Antibody Fv designs against ribosomal protein bL17

The binder covers a surface of large ribosomal subunit protein bL17, from Acidithiobacillus ferrooxidans, made up of helices, neighbouring strands and the C-terminal tail. All structures and binding effects here are model predictions, and experiments might show something different.

Target sequence: MRHRKSGKQLNRNSSHRQAMFANMMVSLFHHERIVTTLPKAKELRRFAEPMITLAKEATVAKRRLAFSRLRDRQAVVKLFDDLGPHYLARPGGYLRIVKYGFRAGDNAPLAIVELVDRQTAAAE

Starting Fv: VH: QVQLKESGPGLVAPSQSLSITCTVSGFSLTSADVNWVRQPPGKGLEWLGMIDRNDMKYYNSALKSRLSISKDNSKSQVFLKMNSLHTDDTARYYCAREVRNHFDYWGQGTTLTVSS VL: DIQMTQSPASLSASVGETVTITCRASGNVEVGLAWYQQKQGKSPQLLVYYAFRLADGVPSRFSGSGSGTQYSLKINSLQPEDFGSYYCQHAFTYPYTFGGGTKLEIK

Modelled complex:
Amino acid sequence: MRHRKSGKQLNRNSSHRQAMFANMMVSLFHHERIVTTLPKAKELRRFAEPMITLAKEATVAKRRLAFSRLRDRQAVVKLFDDLGPHYLARPGGYLRIVKYGFRAGDNAPLAIVELVDRQTAAAE
Amino acid sequence: QVQLKESGPGLVAPSQSLSITCTVSGFSLTSADVNWVRQPPGKGLEWLGMIDRNDMKYYNSALKSRLSISKDNSKSQVFLKMNSLHTDDTARYYCAREVRNHFDYWGQGTTLTVSS
Amino acid sequence: DIQMTQSPASLSASVGETVTITCRASGNVEVGLAWYQQKQGKSPQLLVYYAFRLADGVPSRFSGSGSGTQYSLKINSLQPEDFGSYYCQHAFTYPYTFGGGTKLEIK
Repeated sequence: MRHRKSGKQLNRNSSHRQAMFANMMVSLFHHERIVTTLPKAKELRRFAEPMITLAKEATVAKRRLAFSRLRDRQAVVKLFDDLGPHYLARPGGYLRIVKYGFRAGDNAPLAIVELVDRQTAAAE
Repeated sequence: QVQLKESGPGLVAPSQSLSITCTVSGFSLTSADVNWVRQPPGKGLEWLGMIDRNDMKYYNSALKSRLSISKDNSKSQVFLKMNSLHTDDTARYYCAREVRNHFDYWGQGTTLTVSS
Repeated sequence: DIQMTQSPASLSASVGETVTITCRASGNVEVGLAWYQQKQGKSPQLLVYYAFRLADGVPSRFSGSGSGTQYSLKINSLQPEDFGSYYCQHAFTYPYTFGGGTKLEIK
């Protein structure tokens, strides 16, 4: 059972968790495919899918909100200039999570997180 | 088969501009990303930037004010341009295909010498 | 920007020995890390991606490990064709960065 501290630790954990998922979202939006642990993949979907929905309407206010969450200008450009328009007719479900084996050492379950309906690799 | 081949001017004077072309075959530029990497003589690899399959561009932070990457999908060509050359820009310049967050095919590279 | 610190910078070893090269990232790169081999006068070639997956045709004496900020490449039973330079590279966020390289020389 994990030991938990109350009070100010909750604020620090939330800030570190937000930063981690912001970085993971930036990576996902840039690469359209990342590998992480299965629990993180499921949680990333909860953060990333609302961001894509936000980007369907490119207003100054929405770009500013996206930047406050992502803190990466190029990711905001990608999100609003490419991903939002691409998914305009799709009501949700922009991510696919695929099991990807286990990490050596601790046997953590791994997953691929990728954007649906995107061409990820050309193989001739 | 997948191939990338760089071509460039070989020798350029300081303060001039560099233009290198990466010609690809065996895959479409709309389905894979292309990265530029350089290696000064006897030194390590340095990532310069990339253009993705949707024309998004990303650059090395220290060099971004001098770099421009573009492509022509119909000609299977990716272009690297660098302004205000220094002798420190002397290096071998590679283009590489990126799929799934790694560079699986590299060109042979082309050497640039910046010398007065 | 995430920086990669690779060690050692150079390494001498005999055929048949086992060596380990390490990379430390200044921030978490998850498993978005690759290893490249560069033989003298040649282009780099992919050895390992996603920290532990071997590229096609790479001998099983190579193995990658690590997660988060700490990564290693292990070469068991060194062969003469293994000498050259080795580079780690993260591909998690832009900009990408390479480690400083490790020159592996055969004694």

Binder residues are marked HC (heavy chain) or LC (light chain), and unmarked residues belong to the target. Numbering runs sequentially along each chain rather than following an antibody scheme. Each design is compared with its parent, the best design up to that point.

Design 1. With HC p.Ser31Arg / HC p.Met56Gln / LC p.Tyr94Thr, the modelled interface is about as good as the parent's. HC Arg31 lies along Gln119, Thr120 and Ala121, hydrogen bonds to Gln119, and shifts its backbone bond from Ala122 to Ala121. HC Gln56 keeps Val77 but leaves Lys78, and the short LC Thr94 hardly reaches His30. Nearby, LC Tyr96 switches its hydrogen bond from His31 to His30. Gains and losses may cancel, and the parent stays.

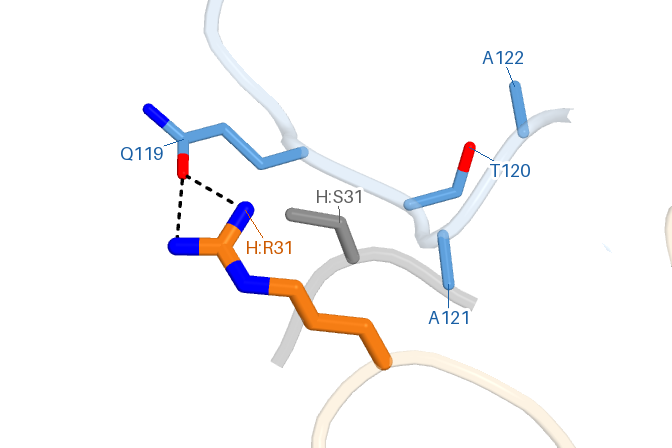
HC p.Ser31Arg beside target Gln119 to Ala122, with the old side chain gray, the new one orange and target residues blue. Throughout, dashed lines are the polar contacts of just the one model drawn; the text counts only contacts that most of the models share.

Design 2. HC p.Arg53Tyr / LC p.Ala91Arg / LC p.Phe92Tyr gives a poorer predicted binder. HC Arg53, in CDR-H2, forms a salt bridge with Glu32 and contacts Gln119 and Thr120; tyrosine offers only uncharged hydrogen bonds, to Glu32 and Arg118. Both CDR-L3 positions keep their backbone bonds, and LC Tyr92 covers Asn23, Met24 and Ser27 as phenylalanine does. The lost salt bridge may matter, but so may hydrogen bonds lost elsewhere, including that from LC Tyr50 to Arg33.

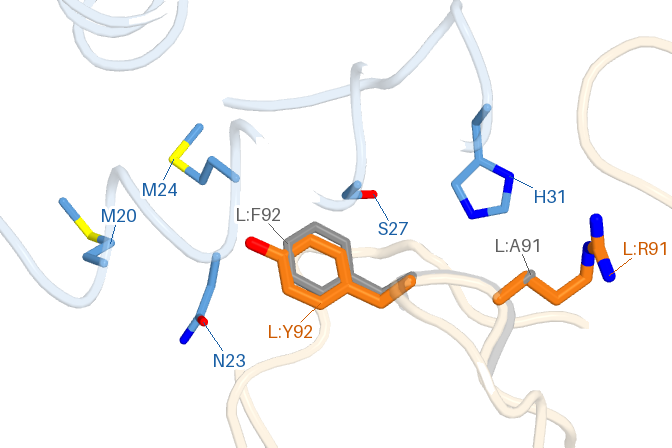
LC p.Phe92Tyr and LC p.Ala91Arg with target Met20, Asn23, Met24, Ser27 and His31.

Design 3. The modelled interface deteriorates with HC p.Ala32Leu / LC p.Tyr50Met / LC p.Arg53Val. HC Leu32 gains contact with Ala121. In CDR-L2, LC Met50 still rests against Val35 and Tyr100 but has no hydroxyl to bond with Arg33, and LC Val53 loses the arginine's packing and hydrogen bonds at Tyr100. A looser hold on these strands is a plausible cause, though no substitution is isolated.

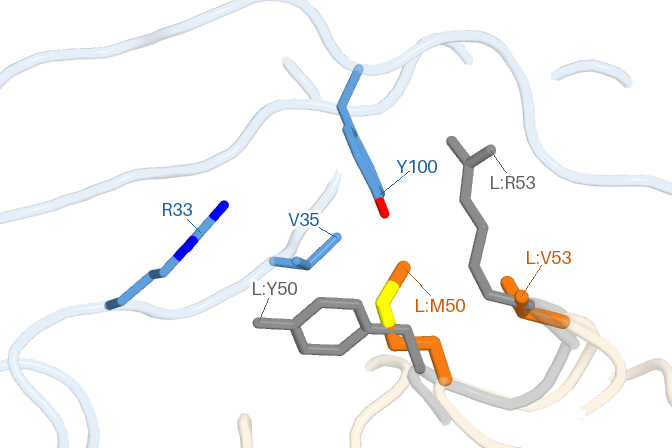
LC p.Tyr50Met and LC p.Arg53Val with target Arg33, Val35 and Tyr100.

Design 4. LC p.Glu30Ile alone is far less likely to bind, by the model. In the parent, this CDR-L1 glutamate hydrogen bonds to Thr36 and forms a salt bridge with Lys40. Isoleucine can do neither, and the model no longer places the Fv reliably. The carboxylate appears to be an anchor.

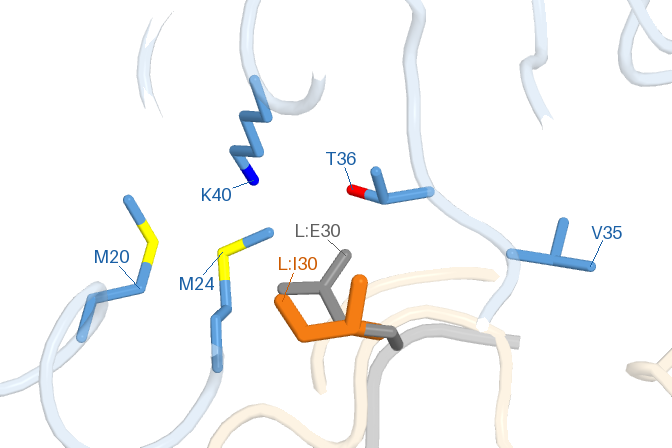
LC p.Glu30Ile with target Met20, Met24, Val35, Thr36 and Lys40.

Design 5. LC p.Tyr94Phe scores level with the parent and is not kept. Either ring sits against His30, so the hydroxyl of this CDR-L3 residue seems dispensable. New contacts from HC Arg53 to the His31 backbone and from HC Val99 to Ala122 bring no evident benefit.

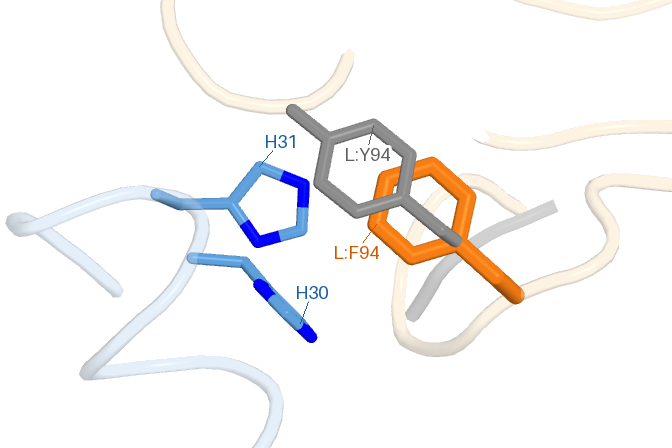
LC p.Tyr94Phe with target His30 and His31.

Design 6. HC p.Phe27Met / LC p.Tyr49Arg / LC p.Thr93Asp scores far below the parent. HC position 27 has no lasting target contact either way, while framework residue LC Arg49 gains a salt bridge with Glu124. LC Asp93 moves against Val26, Ser27 and His30 and hydrogen bonds to His30 and His31, but its charge comes close to Asp72. Repulsion and the cost of stripping water from a carboxylate could outweigh the new bonds. Replacing HC Phe27 might also disturb CDR-H1, so the cause remains open.

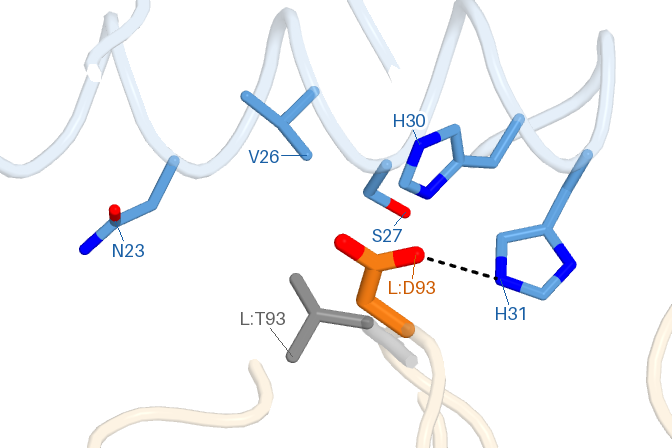
LC p.Thr93Asp with target Asn23, Val26, Ser27, His30 and His31.

Design 7. Predicted binding is essentially unchanged by LC p.Arg53Lys, and the parent stays. Lysine gives up the arginine's hydrogen bonds to the side chain and backbone of Tyr100 but still lies against that residue. Contact from a long side chain may count for more here than those bonds do.

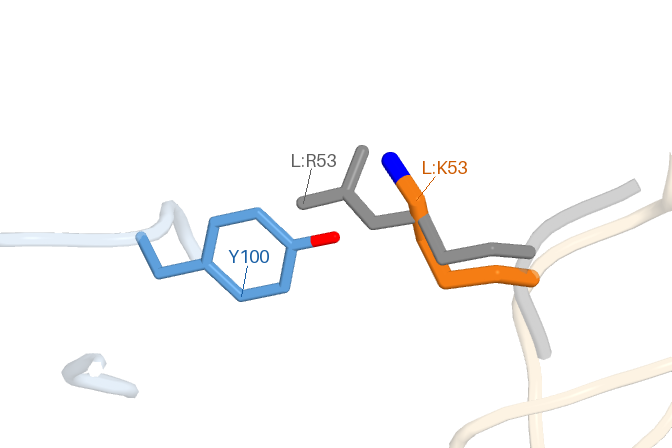
LC p.Arg53Lys beside target Tyr100.

Design 8. The modelled interface improves with LC p.Val31Phe. Valine at this CDR-L1 position reaches only Val35, whereas phenylalanine spreads across Val35, Thr36, Arg103 and Leu110. LC Phe52 also gains contact with Tyr100. The broad ring probably covers a largely nonpolar patch of strand surface that valine leaves open. This design becomes the parent.

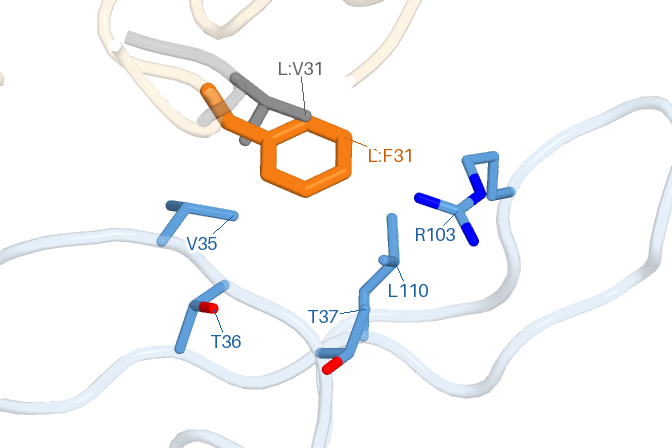
LC p.Val31Phe with target Val35, Thr36, Thr37, Arg103 and Leu110.

Design 9. HC p.Ser31Gly / HC p.Tyr58Phe / LC p.Phe31Tyr scores about the same as the new parent and is not carried forward. HC Gly31 keeps the backbone bond to Ala122, which needs no side chain. HC Phe58 loses the hydrogen bond to His30 but stays against His30 and Gln74. LC Tyr31 covers Val35, Thr36 and Leu110 and exchanges packing against Arg103 for a hydrogen bond, suggesting that either ring suits the patch.

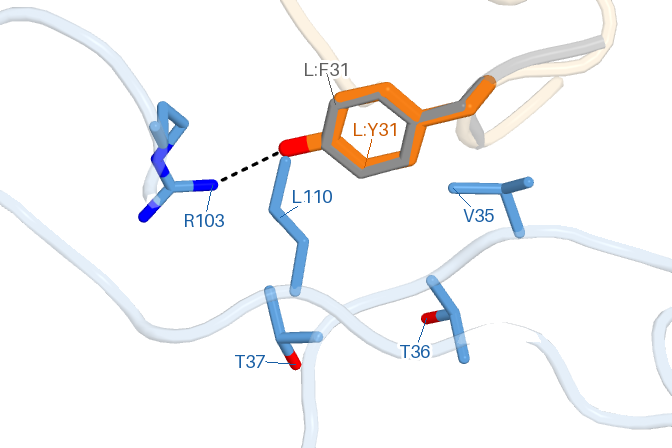
LC p.Phe31Tyr with target Val35, Thr36, Thr37, Arg103 and Leu110.

Design 10. HC p.Asn54Ser / LC p.Arg53Lys / LC p.Thr93Leu is a better predicted binder. HC Asn54 only grazes Glu32, Asp82 and Arg118, and serine makes no persistent contact. LC Lys53 remains against Tyr100. The clearest change is in CDR-L3, where LC Leu93 settles onto Asn23, Val26 and Ser27, a helix face that threonine scarcely reaches. HC Met56 also picks up Gln74 and Val77. Leucine's added nonpolar contact is a likely contributor, though it is not tested alone. All three substitutions pass into the new parent.

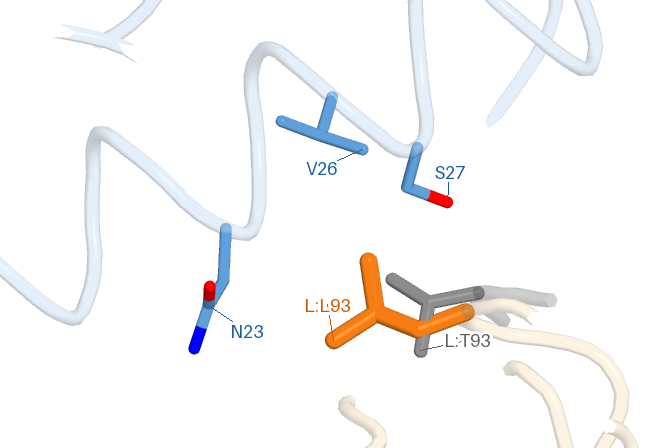
LC p.Thr93Leu with target Asn23, Val26 and Ser27.

Design 11. By the model, HC p.Ser31Arg / LC p.Tyr50Lys / LC p.Tyr96Phe is much less likely to bind. No dependable placement emerges, so only the parent's contacts offer clues. LC Lys50 would put a positive charge where tyrosine bonds to Arg33 and covers Val35 and Tyr100. LC Phe96 lacks the hydroxyl that bonds to His31. HC Arg31 is tolerated in design 1, which casts more suspicion on the LC pair without separating them.

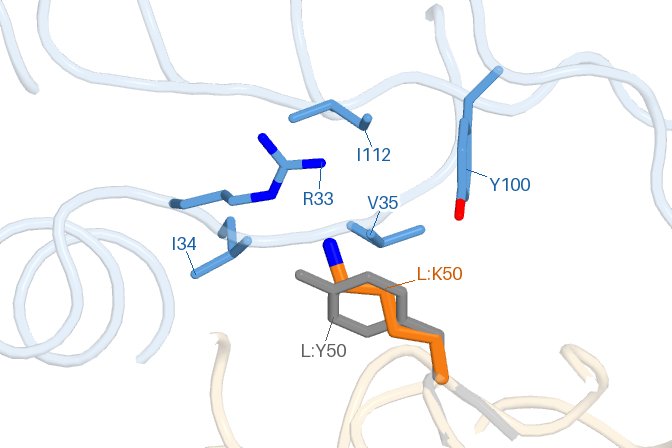
LC p.Tyr50Lys, laid onto the parent's pose, with target Arg33, Ile34, Val35, Tyr100 and Ile112.

Design 12. HC p.Tyr58Phe on its own makes no clear difference to the modelled interface and is not adopted. As in design 9, this CDR-H2 ring stays against His30 and Gln74, and the lost hydrogen bond to His30 appears expendable.

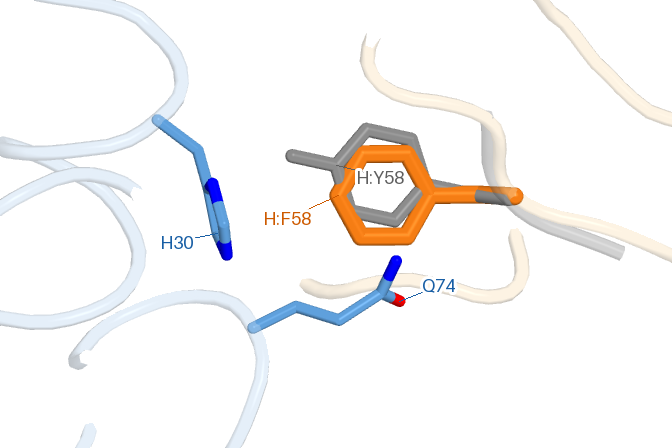
HC p.Tyr58Phe with target His30 and Gln74.

Design 13. HC p.Arg97Met / LC p.Tyr50Phe / LC p.Lys53Thr scores below the parent. HC Met97 loses the arginine's faint contact with Ala122 and Glu124. LC Phe50 lies against Arg33, Val35 and Tyr100 but cannot hydrogen bond to Arg33, and LC Thr53 trades packing against Tyr100 for a hydrogen bond. As in design 3, losing the hydroxyl and shortening its CDR-L2 neighbour may weaken the hold on the strands, although the CDR-H3 substitution could also contribute.

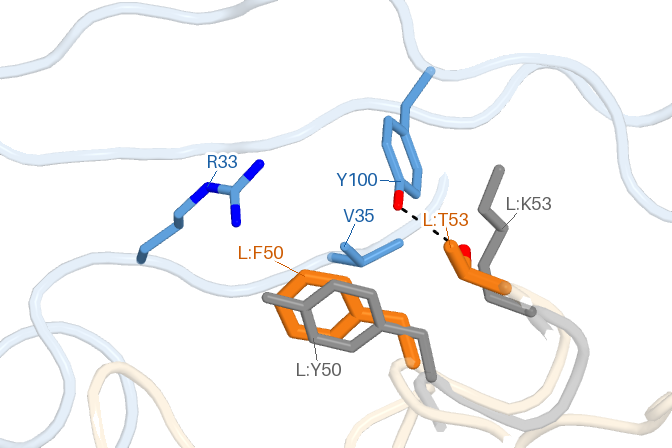
LC p.Tyr50Phe and LC p.Lys53Thr with target Arg33, Val35 and Tyr100.

Design 14. With HC p.Tyr105Arg / LC p.Asp56His / LC p.Tyr96Leu, the modelled interface deteriorates. HC Arg105, in CDR-H3, forms a salt bridge with Glu124, which tyrosine only brushes. LC position 56 stays marginal to Glu124. LC Leu96 loses the hydrogen bond to His31 and all regular contact with the target. That loss may cost more than a salt bridge at the end of the tail can repay.

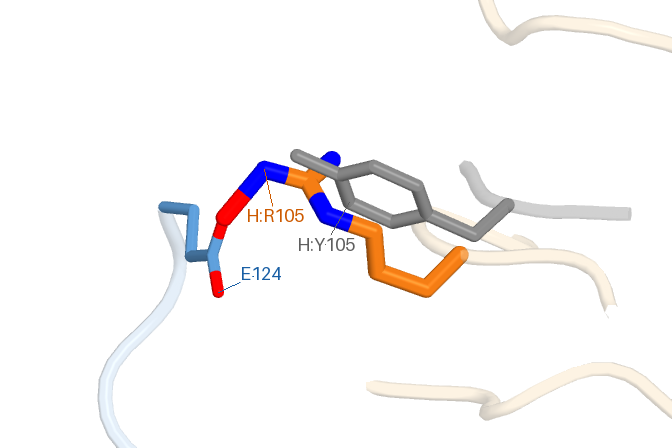
HC p.Tyr105Arg beside target Glu124.

Design 15. Taken alone, HC p.Tyr105Arg is neither a better nor a poorer predicted binder, and the parent stays. Here the arginine hardly meets Glu124, so the salt bridge in design 14 is not dependable. That design's decline more probably involves its LC substitutions, with LC Leu96 showing the clearer loss of contact.

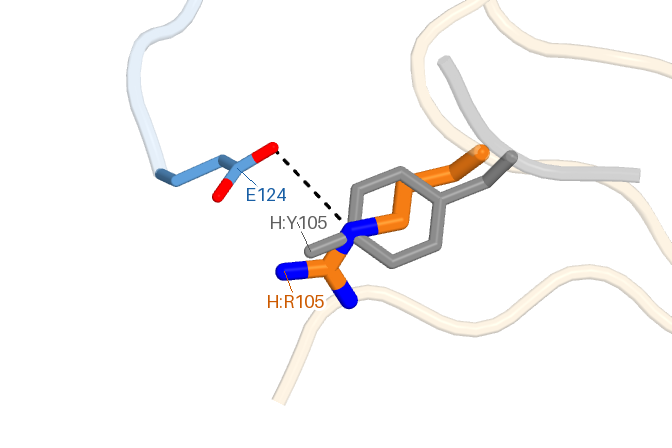
HC p.Tyr105Arg, as a single substitution, beside target Glu124.

Design 16. HC p.Tyr58His / LC p.Asn28Glu / LC p.Glu30Pro is less likely to bind, by the model. HC His58 stays against His30 and Gln74 and moves its hydrogen bond to Gln74. LC Glu28 only skims Met20 and makes no salt bridge with Lys40. LC Pro30 loses the glutamate's contacts with Met24, Thr36 and Lys40, while LC Phe31 and LC Ser67 disengage from Arg103. Together with design 4, this points to the missing carboxylate, though proline may also reshape the loop.

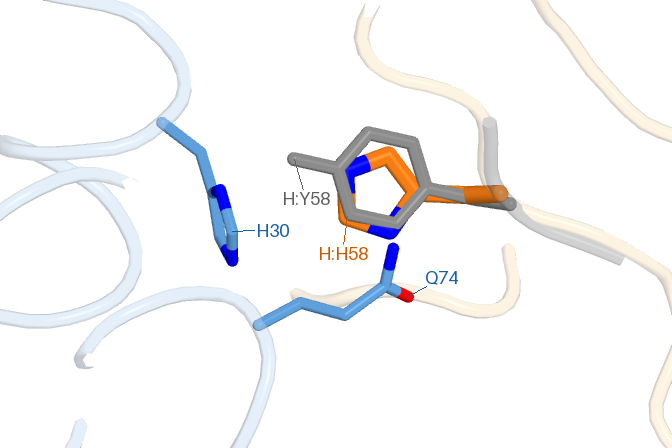
HC p.Tyr58His with target His30 and Gln74.

Design 17. HC p.Ser31Asp scores on a par with the parent and is not retained. Serine is only loosely near Ala121 and Ala122, whereas aspartate contacts and hydrogen bonds to Gln119. LC Lys53 meanwhile slips off Tyr100. Since arginine and glycine also appear here in designs that hold level, this CDR-H1 position seems permissive.

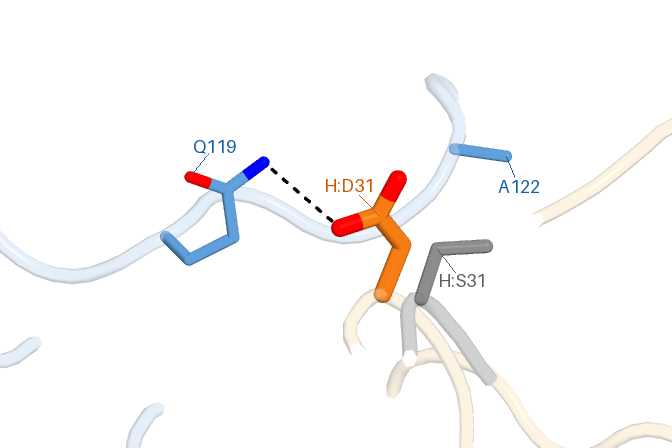
HC p.Ser31Asp with target Gln119 and Ala122.

Design 10 is the best overall, carrying HC p.Asn54Ser / LC p.Val31Phe / LC p.Arg53Lys / LC p.Thr93Leu relative to the start. It is a far better predicted binder than the starting Fv, and the model is confident in its interface.

Final Fv: VH: QVQLKESGPGLVAPSQSLSITCTVSGFSLTSADVNWVRQPPGKGLEWLGMIDRSDMKYYNSALKSRLSISKDNSKSQVFLKMNSLHTDDTARYYCAREVRNHFDYWGQGTTLTVSS VL: DIQMTQSPASLSASVGETVTITCRASGNVEFGLAWYQQKQGKSPQLLVYYAFKLADGVPSRFSGSGSGTQYSLKINSLQPEDFGSYYCQHAFLYPYTFGGGTKLEIK

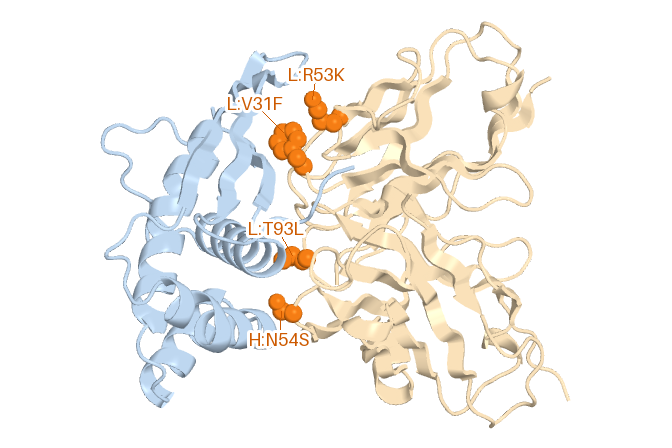
The whole final complex, with the target pale blue, the binder pale orange and side chains that differ from the start as orange spheres.

On the target's strands, the predictions favor a glutamate at LC 30, paired with Thr36 and Lys40, and an aromatic ring at LC 31, covering Val35 and Leu110. These preferences have the firmest support, because single substitutions test both positions. The predictions also lean toward tyrosine at LC 50, facing Arg33, and a long lysine or arginine at LC 53, against Tyr100.

On the helices, the favored arrangement has LC Phe92 and LC Leu93 covering the face from Asn23 to Ser27, with LC Tyr96 bonding to His31. The evidence for these, as for LC 50, comes from combined substitutions. Rings at HC 58 and LC 94 lie against His30, and either can lose its hydroxyl without a clear predicted cost.

The predictions argue against removing the LC 30 carboxylate and, less conclusively, against an acid at LC 93 near Asp72, a positive charge at LC 50 near Arg33, or replacing LC Tyr96. Added polar contacts with the tail, from Gln119 to Glu124, bring no evident gain. The model favors fuller nonpolar coverage of the strands and helix, with the polar anchors left in place.